The starting design was a nanobody directed at Txe, a plasmid-encoded bacterial toxin, and it sat across two of the target's helices.

Target sequence: MIEIFWGDYFKKRYKKWFQKNQNLANIFEMRVTEFSTNPFNPVLKTHSLSGRLSGCWAFRINYKFRIIFRFLDENKTKVQLIDIGSHGEVY

Starting nanobody: QVQLVESGGGLVQVGGSLRLSCVVSGSTSIRYWTGWYRQAPGKRREMVADILFLNPTDYAGSVKGRFTISRDNAKKTSYLQMNNVKPEDTGVYYCRLNDGDYYWGQGTQVTVSS

Predicted structure:
Amino acid sequence: MIEIFWGDYFKKRYKKWFQKNQNLANIFEMRVTEFSTNPFNPVLKTHSLSGRLSGCWAFRINYKFRIIFRFLDENKTKVQLIDIGSHGEVY
Amino acid sequence: QVQLVESGGGLVQVGGSLRLSCVVSGSTSIRYWTGWYRQAPGKRREMVADILFLNPTDYAGSVKGRFTISRDNAKKTSYLQMNNVKPEDTGVYYCRLNDGDYYWGQGTQVTVSS
Repeated sequence: MIEIFWGDYFKKRYKKWFQKNQNLANIFEMRVTEFSTNPFNPVLKTHSLSGRLSGCWAFRINYKFRIIFRFLDENKTKVQLIDIGSHGEVY
Repeated sequence: QVQLVESGGGLVQVGGSLRLSCVVSGSTSIRYWTGWYRQAPGKRREMVADILFLNPTDYAGSVKGRFTISRDNAKKTSYLQMNNVKPEDTGVYYCRLNDGDYYWGQGTQVTVSS
């Protein structure tokens, strides 16, 4: 199980996102559960990022929305959530 | 119809503790976004604490380390534990629920005396 750290910036973005996307609560819960069990579960489309987000990763909530995160340890057991939103909002 | 009823307010000495409760009734769940806000006389209502979907918590800087938000989904009750209270904590405390719609309680008065 992955230990997830909800940083202050992510929480602000999450509040705004959730207000607009309350209908996605069930899929969001399912994806975060899948992520915490195995961050590389194929359904998540987890991938590393490049450019200004080098060192960060993303996984998908659905076709439109994703979460940006980084690993905090070499063994990939701890993550910090960074941002949430659509492609244009987070990249 | 959703109703939010706060209780536990009252007079508390500087440095003391108080526990507020918010009982939610009606066809809704408190597992989503639940919070506490406060309003001092002549001031705007301000966020005190939130507990979000999947349980991350967020606090106003002025209360961080002193107040703790929690909830009991089975009892449909939100709590605000207020420790080491200060005169600036005086005000009416409102619980808030967001489950797709916004709901507010009627408020409970907290007065911090020296």

No binding was measured; every structure and outcome here is a computed prediction. Residues are numbered sequentially along each chain, without an antibody numbering scheme.

In the binder's CDR1, R31 formed a salt bridge with target E29, Y32 lay against F18 and A25, and W33 against K15. In CDR2, D50 paired with target K15, while L52, F53, L54 and P56 covered a largely hydrophobic patch around target W6, Y14, F18, F28 and V32. The binder's T57 made a backbone hydrogen bond to target K11, and its D58 sat near the similarly charged D8. In CDR3, N98 and G100 hydrogen-bonded to target Q22, and Y102 to Q19. Every substitution below was in the binder.

In the first step, the G100->Y variant showed greatly reduced predicted binding. Glycine had made a backbone hydrogen bond to target Q22, and with tyrosine the model could not place the binder reliably. This version of CDR3 may have needed glycine's flexibility or small size.

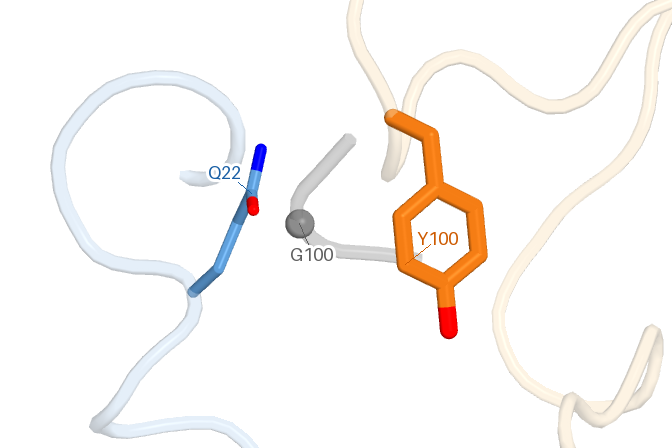
G100->Y beside target Q22, overlaid on the earlier pose, with the old side chain gray, the new one orange and target residues blue. Throughout, dashed lines are the polar contacts of just the one model drawn; the text goes by what most predictions agree on, which may be fewer bonds.

Versus the best design so far, still the starting one, the L52->A variant was predicted to be much the weaker binder. Leucine had rested on target Y14 and K15, and alanine gave no dependable complex. A lone methyl group probably could not fill that space.

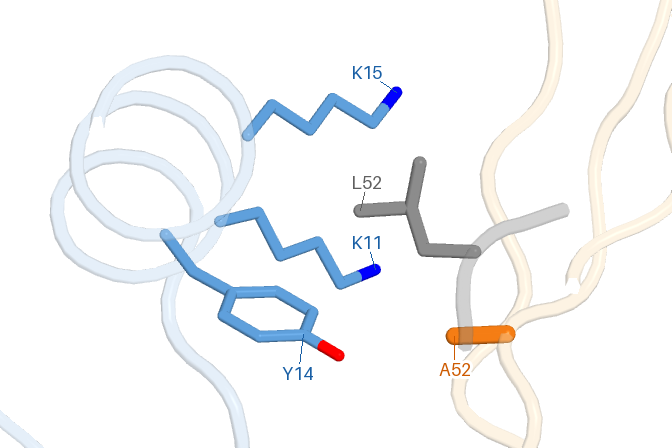
L52->A with target K11, Y14 and K15.

The L52->E variant was also a far weaker binder in the prediction, with an uncertain placement. Glutamate might seem a good partner for target K15, but leucine's contact with that lysine and Y14 had been nonpolar, and a charge is costly to bury.

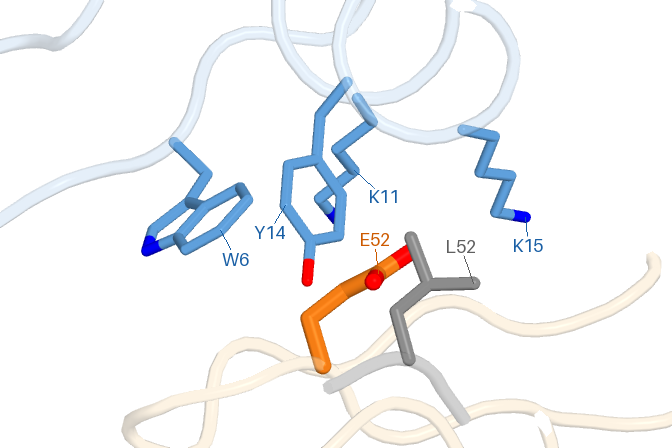
L52->E with target W6, K11, Y14 and K15.

With Y32->F, F53->Q and T57->E together, the modelled association was much weaker, and no clear binding arrangement emerged. Y32 had covered target F18 and A25, and T57 had bonded to K11. F53 had touched target F18, A25, F28 and E29 and made a backbone hydrogen bond to Y14. Losing that ring was a plausible cost, though the three effects could not be separated.

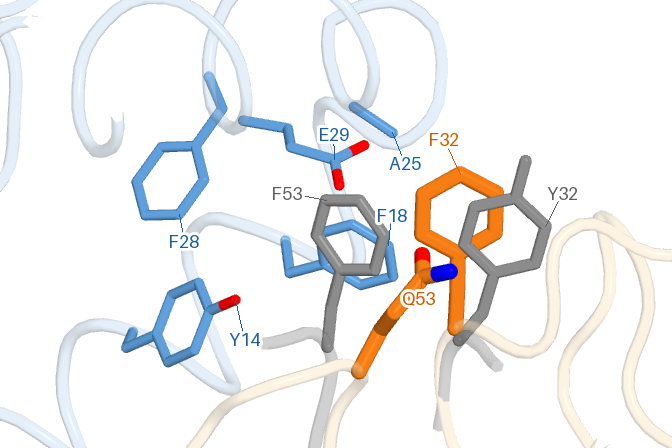
F53->Q and Y32->F, overlaid on the earlier pose, with target Y14, F18, A25, F28 and E29.

The R31->W variant showed reduced predicted binding. Arginine's salt bridge to target E29 gave way to a glancing contact from the neutral tryptophan. Binder Y32 gained hydrogen bonds to target Y14, N26 and E29, while F53 lost its hold on Y14, F18 and A25. The new bonds apparently did not repay the lost charge pair and other contacts.

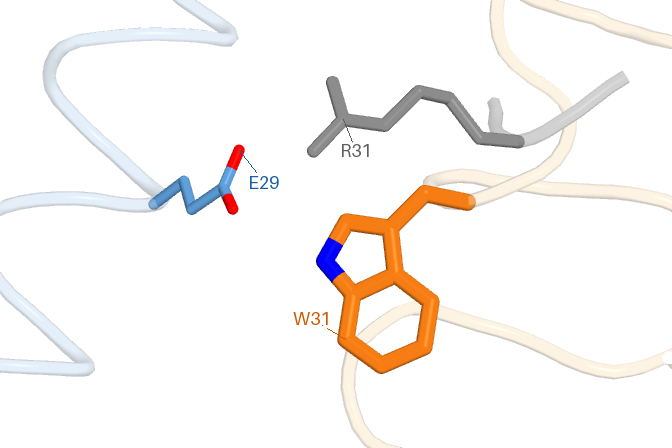
R31->W with target E29.

Against the best design so far, the Y102->G variant was expected to bind far more weakly. Tyrosine had hydrogen-bonded to target Q19, and with glycine the binder found no settled position. Glycine may have loosened the loop as well as removing that bond.

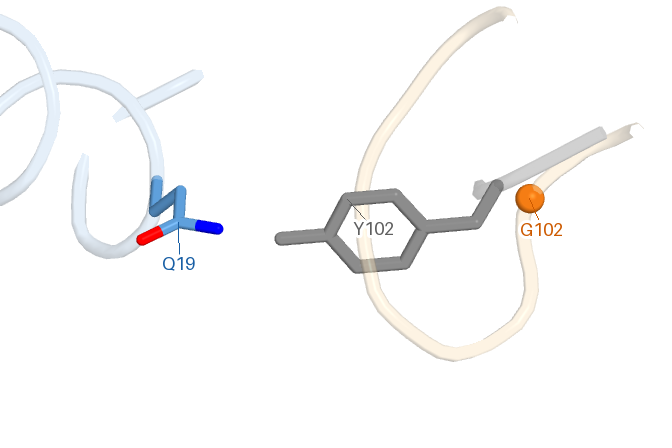
Y102->G, overlaid on the earlier pose, with target Q19.

The variant combining N98->F, G100->Y and Y102->S was a stronger predicted binder and became the best design so far. N98's hydrogen bond to target Q22 was replaced by light contact between F98 and F18, Q19 and Q22. Y100 lay against target Q22 and N23 in place of glycine's backbone bond, and S102 gave up the bond to Q19 without finding a lasting partner. Elsewhere, binder Y32 gained hydrogen bonds to target Y14 and N26, R31 leaned on E29, and F53 left Y14, F18 and A25.

No single substitution could take the credit. Since G100->Y alone had fared badly, its effect seemed to depend on its neighbours, and the bond to Q19 was evidently dispensable in this altered loop.

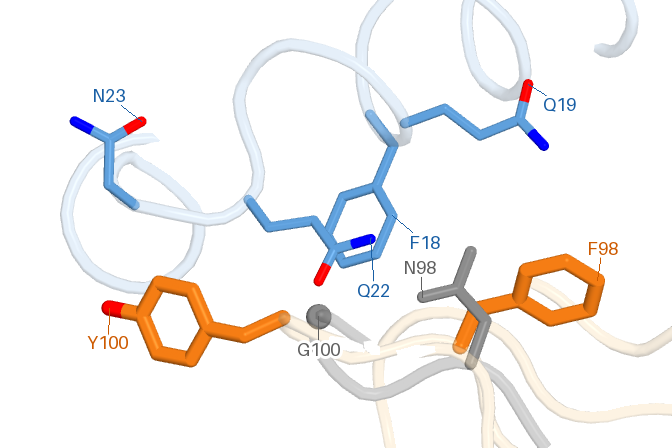
N98->F and G100->Y with target F18, Q19, Q22 and N23.

With F98->D, D99->L and Y100->S added to that design, the predicted association was far weaker, and the complex could not be modelled with confidence. The rings that had met the target around Q22 were both gone, and position 99, whose backbone had bonded to Q22, had turned hydrophobic. Any of these could have unsettled the loop.

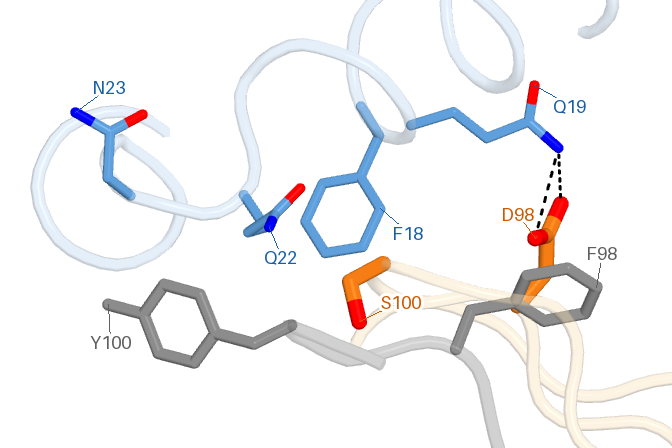
Y100->S and F98->D with target F18, Q19, Q22 and N23.

The Y32->R variant showed improved predicted binding and was carried forward. Arginine gave up tyrosine's contact with target F18 and the backbone bond to Y14, but still lay along A25 and E29 and hydrogen-bonded to N26. It also turned a hydrogen bond with E29 into a salt bridge, while binder R31 stopped leaning on that residue. A long, positively charged side chain probably suited this acidic spot better than a neutral ring.

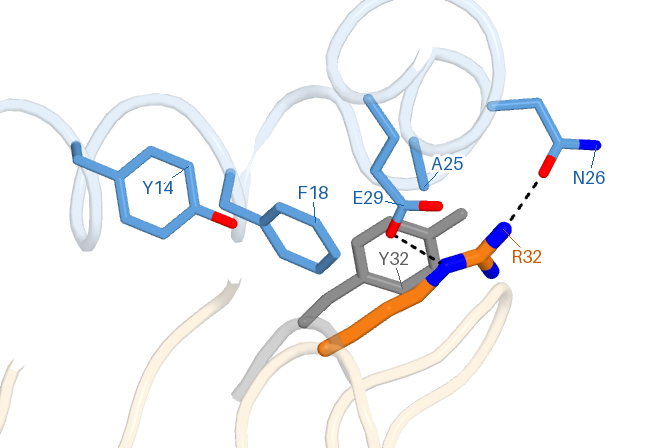
Y32->R with target Y14, F18, A25, N26 and E29.

Versus that design, the F98->R variant was predicted to be the stronger binder, and it became the best design so far. Phenylalanine had rested on target Q19, whereas arginine only grazed F18 and Q19. Binder L52 lost contact with target K11, and D99 and Y100 lost hydrogen bonds to Q22 and N26, respectively. The contacts did not explain this gain.

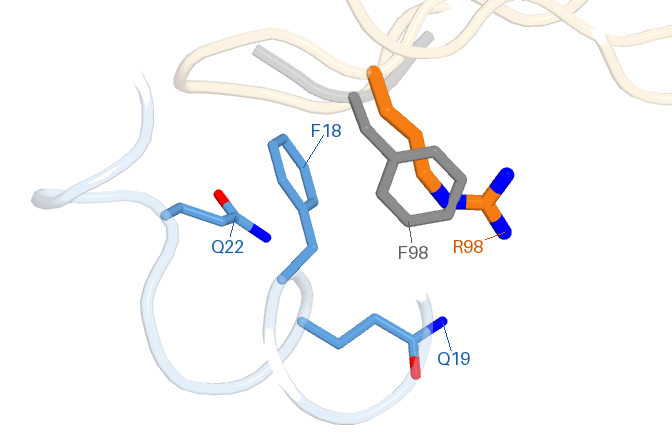
F98->R with target F18, Q19 and Q22.

The variant carrying R32->W, F53->I and D58->Q was a much weaker binder by prediction, with no trustworthy placement. R32 had paired with target E29, F53 had lain against E29 and V32, and D58 by now touched K11 and paired with K15. Removing the charges behind two salt bridges at once was a likely burden, although no substitution was isolated.

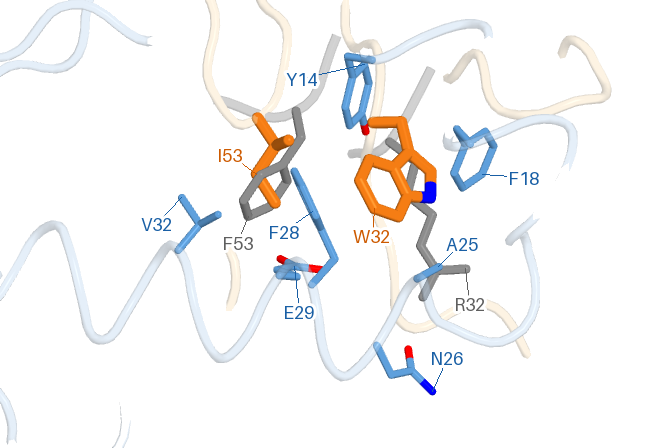
R32->W and F53->I with target Y14, F18, A25, N26, F28, E29 and V32.

In the F53->H variant, the computed association was weaker than in the best design so far. Histidine exchanged phenylalanine's contact with target V32 for A25 and hydrogen-bonded to E29. Binder L54 gained contact with target F28, E29 and V32, but R32 lost its salt bridge. The polar ring may have competed with R32 for E29, replacing a good interaction with a poorer one.

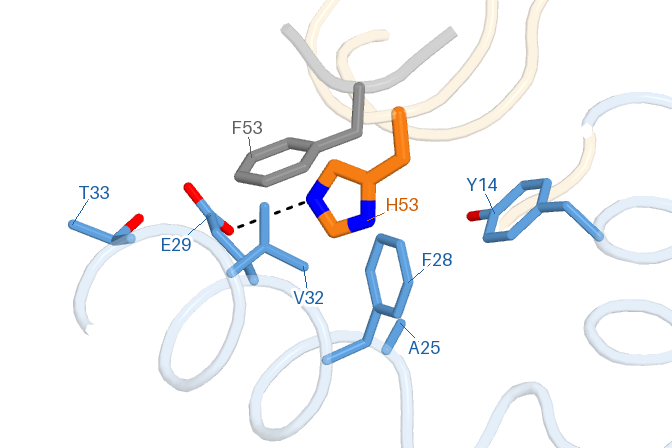
F53->H with target Y14, A25, F28, E29, V32 and T33.

The variant with F53->T, P56->L and D58->W showed sharply reduced predicted binding. T53 left target E29 and V32 for F18, A25 and a hydrogen bond to Y14. L56 added target Y14 to proline's contact with W6, and W58 spread over K11, Y14 and K15 but could not keep aspartate's salt bridge. Binder L52 and L54 gained contacts too, while R32 lost its bonds to target N26 and E29. The extra nonpolar contact seemed a poor trade for those polar links.

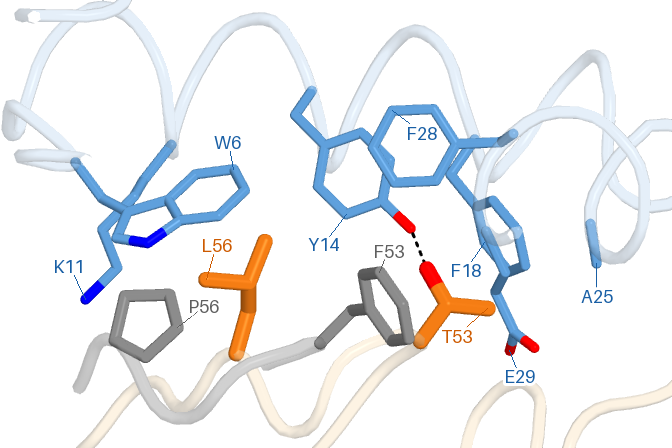
F53->T and P56->L with target W6, K11, Y14, F18, A25, F28 and E29.

Relative to the best design so far, the D50->S variant was expected to be by far the weaker binder. Aspartate had sat against target K15 in a salt bridge, and with the short, neutral serine the binder had no reliable position. This single substitution suggested that the charge pair was an anchor.

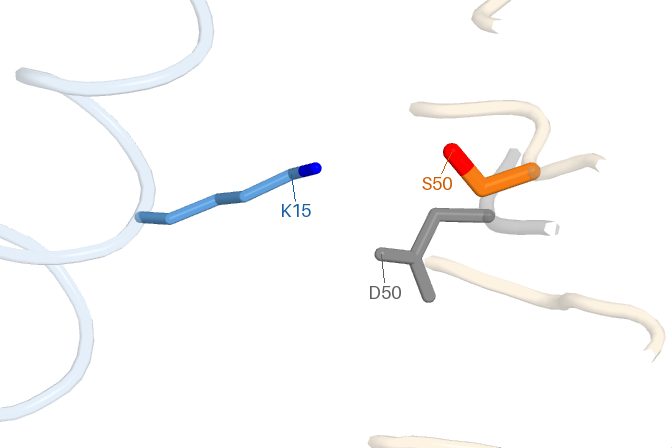
D50->S with target K15.

The R32->Y variant was a weaker predicted binder than the best design so far. Tyrosine recovered target F18 and the backbone bond to Y14, and hydrogen-bonded to N26 and E29, but the salt bridge was gone. New contacts from binder L52 to target K11 and from F53 to W6 did not compensate. Arginine was thus preferred here with either residue tested alongside it at position 98, probably for its charge.

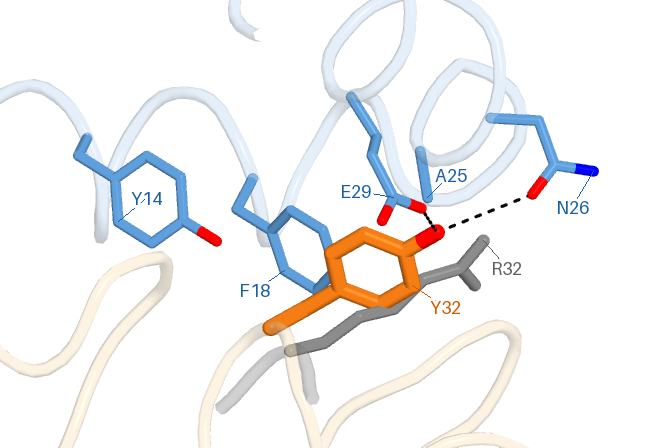
R32->Y with target Y14, F18, A25, N26 and E29.

With D50->S, D99->P and Y100->I, the predicted association was much weaker and the binder's placement unresolved. D99 had only brushed target F18 and Q22, and Y100 only Q22. Losing D50's partnership with target K15 had been enough alone to produce such a result, so little could be learned about the two CDR3 substitutions.

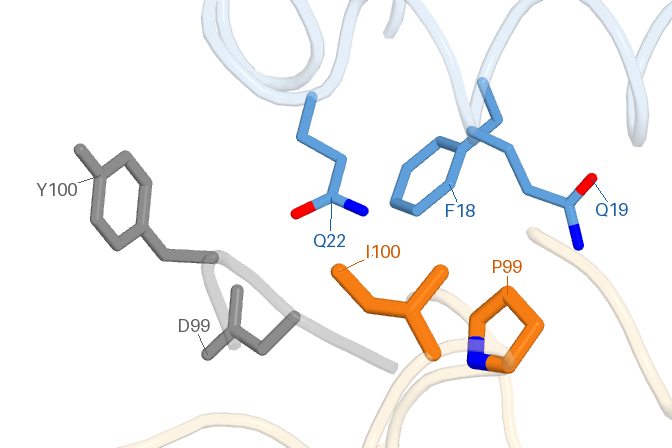
Y100->I and D99->P, overlaid on the earlier pose, with target F18, Q19 and Q22.

The L52->I variant showed greatly reduced predicted binding. Leucine had touched target W6, Y14 and K15, and isoleucine kept only the first two. Binder P56 and D58 gained interactions with target K11, but D58 also came near the negative D8. Isoleucine matches leucine in size but branches closer to the backbone, so shape appeared to matter as well as hydrophobicity.

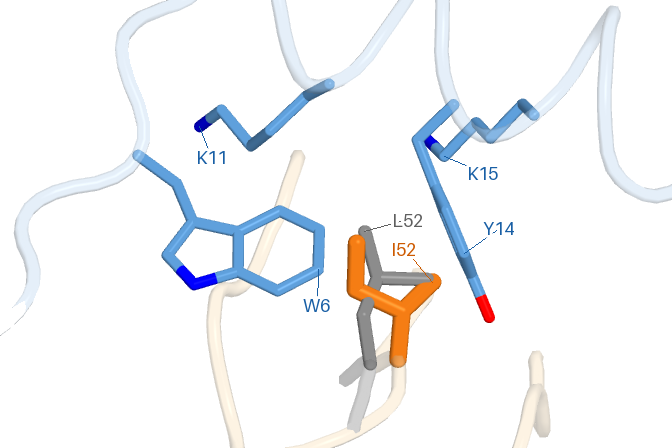
L52->I with target W6, K11, Y14 and K15.

Versus the best design so far, the variant with W33->Y, L52->Q and D101->S was predicted to bind much more weakly. Tryptophan had spanned target K15, F18 and Q19, whereas tyrosine made no consistent contact. Q52 kept leucine's partners but put a polar amide among them, and S101, like aspartate, only skimmed target Q22. Binder R98 gained contact with target Q19, and Y100 a hydrogen bond to N26. The smaller ring and the polar replacement for leucine were both plausible causes.

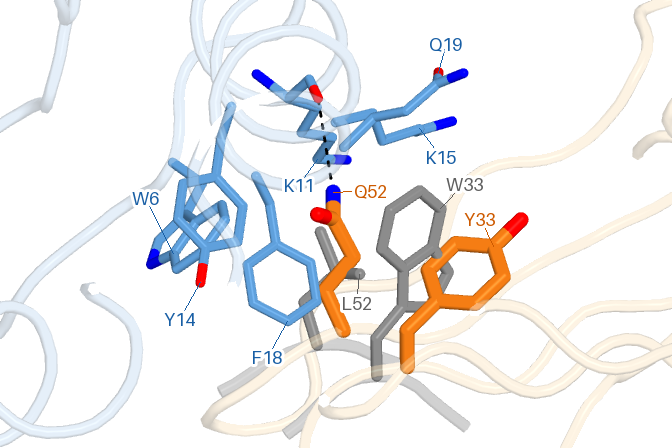
L52->Q and W33->Y with target W6, K11, Y14, K15, F18 and Q19.

The best design overall was the one reached at the F98->R step. It differed from the start by Y32->R, N98->R, G100->Y and Y102->S, had a confidently modelled interface, and was predicted to bind far better.

Final nanobody: QVQLVESGGGLVQVGGSLRLSCVVSGSTSIRRWTGWYRQAPGKRREMVADILFLNPTDYAGSVKGRFTISRDNAKKTSYLQMNNVKPEDTGVYYCRLRDYDSYWGQGTQVTVSS

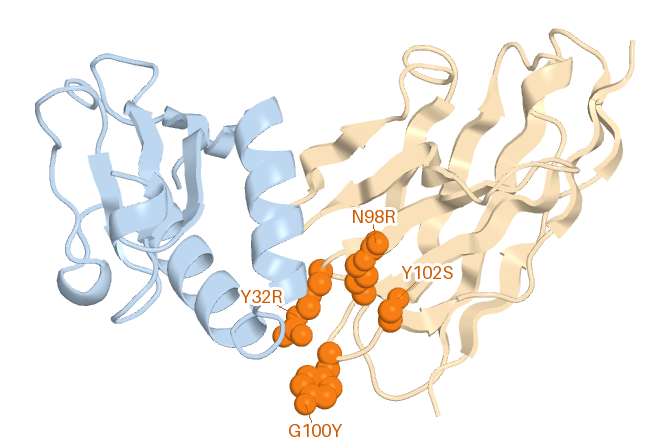
The whole final complex, with the target pale blue, the binder pale orange and side chains that differ from the start as orange spheres.

For this target, the predictions favored a hydrophobic core flanked by charge pairs, carried mainly by CDR1 and CDR2. The binder did best with arginine at 32, reaching target E29 and N26, and aspartate at 50, facing K15. Between them, the preferred residues were leucine at 52, against target W6, Y14 and K15, and phenylalanine at 53, against E29 and V32. Binder W33 covered target K15, F18 and Q19, P56 touched W6, T57 held K11 through a backbone bond, and D58 gave K15 a second acidic partner, though none of these four was tested alone. CDR3 touched the target lightly, and its favored combination of R98, Y100 and S102 was not explained by direct contacts.

The predictions argued against neutralizing the partners of target K15 and E29, making position 52 smaller, polar or differently branched, and putting a polar residue at 53. Added contacts did not pay when they cost a salt bridge.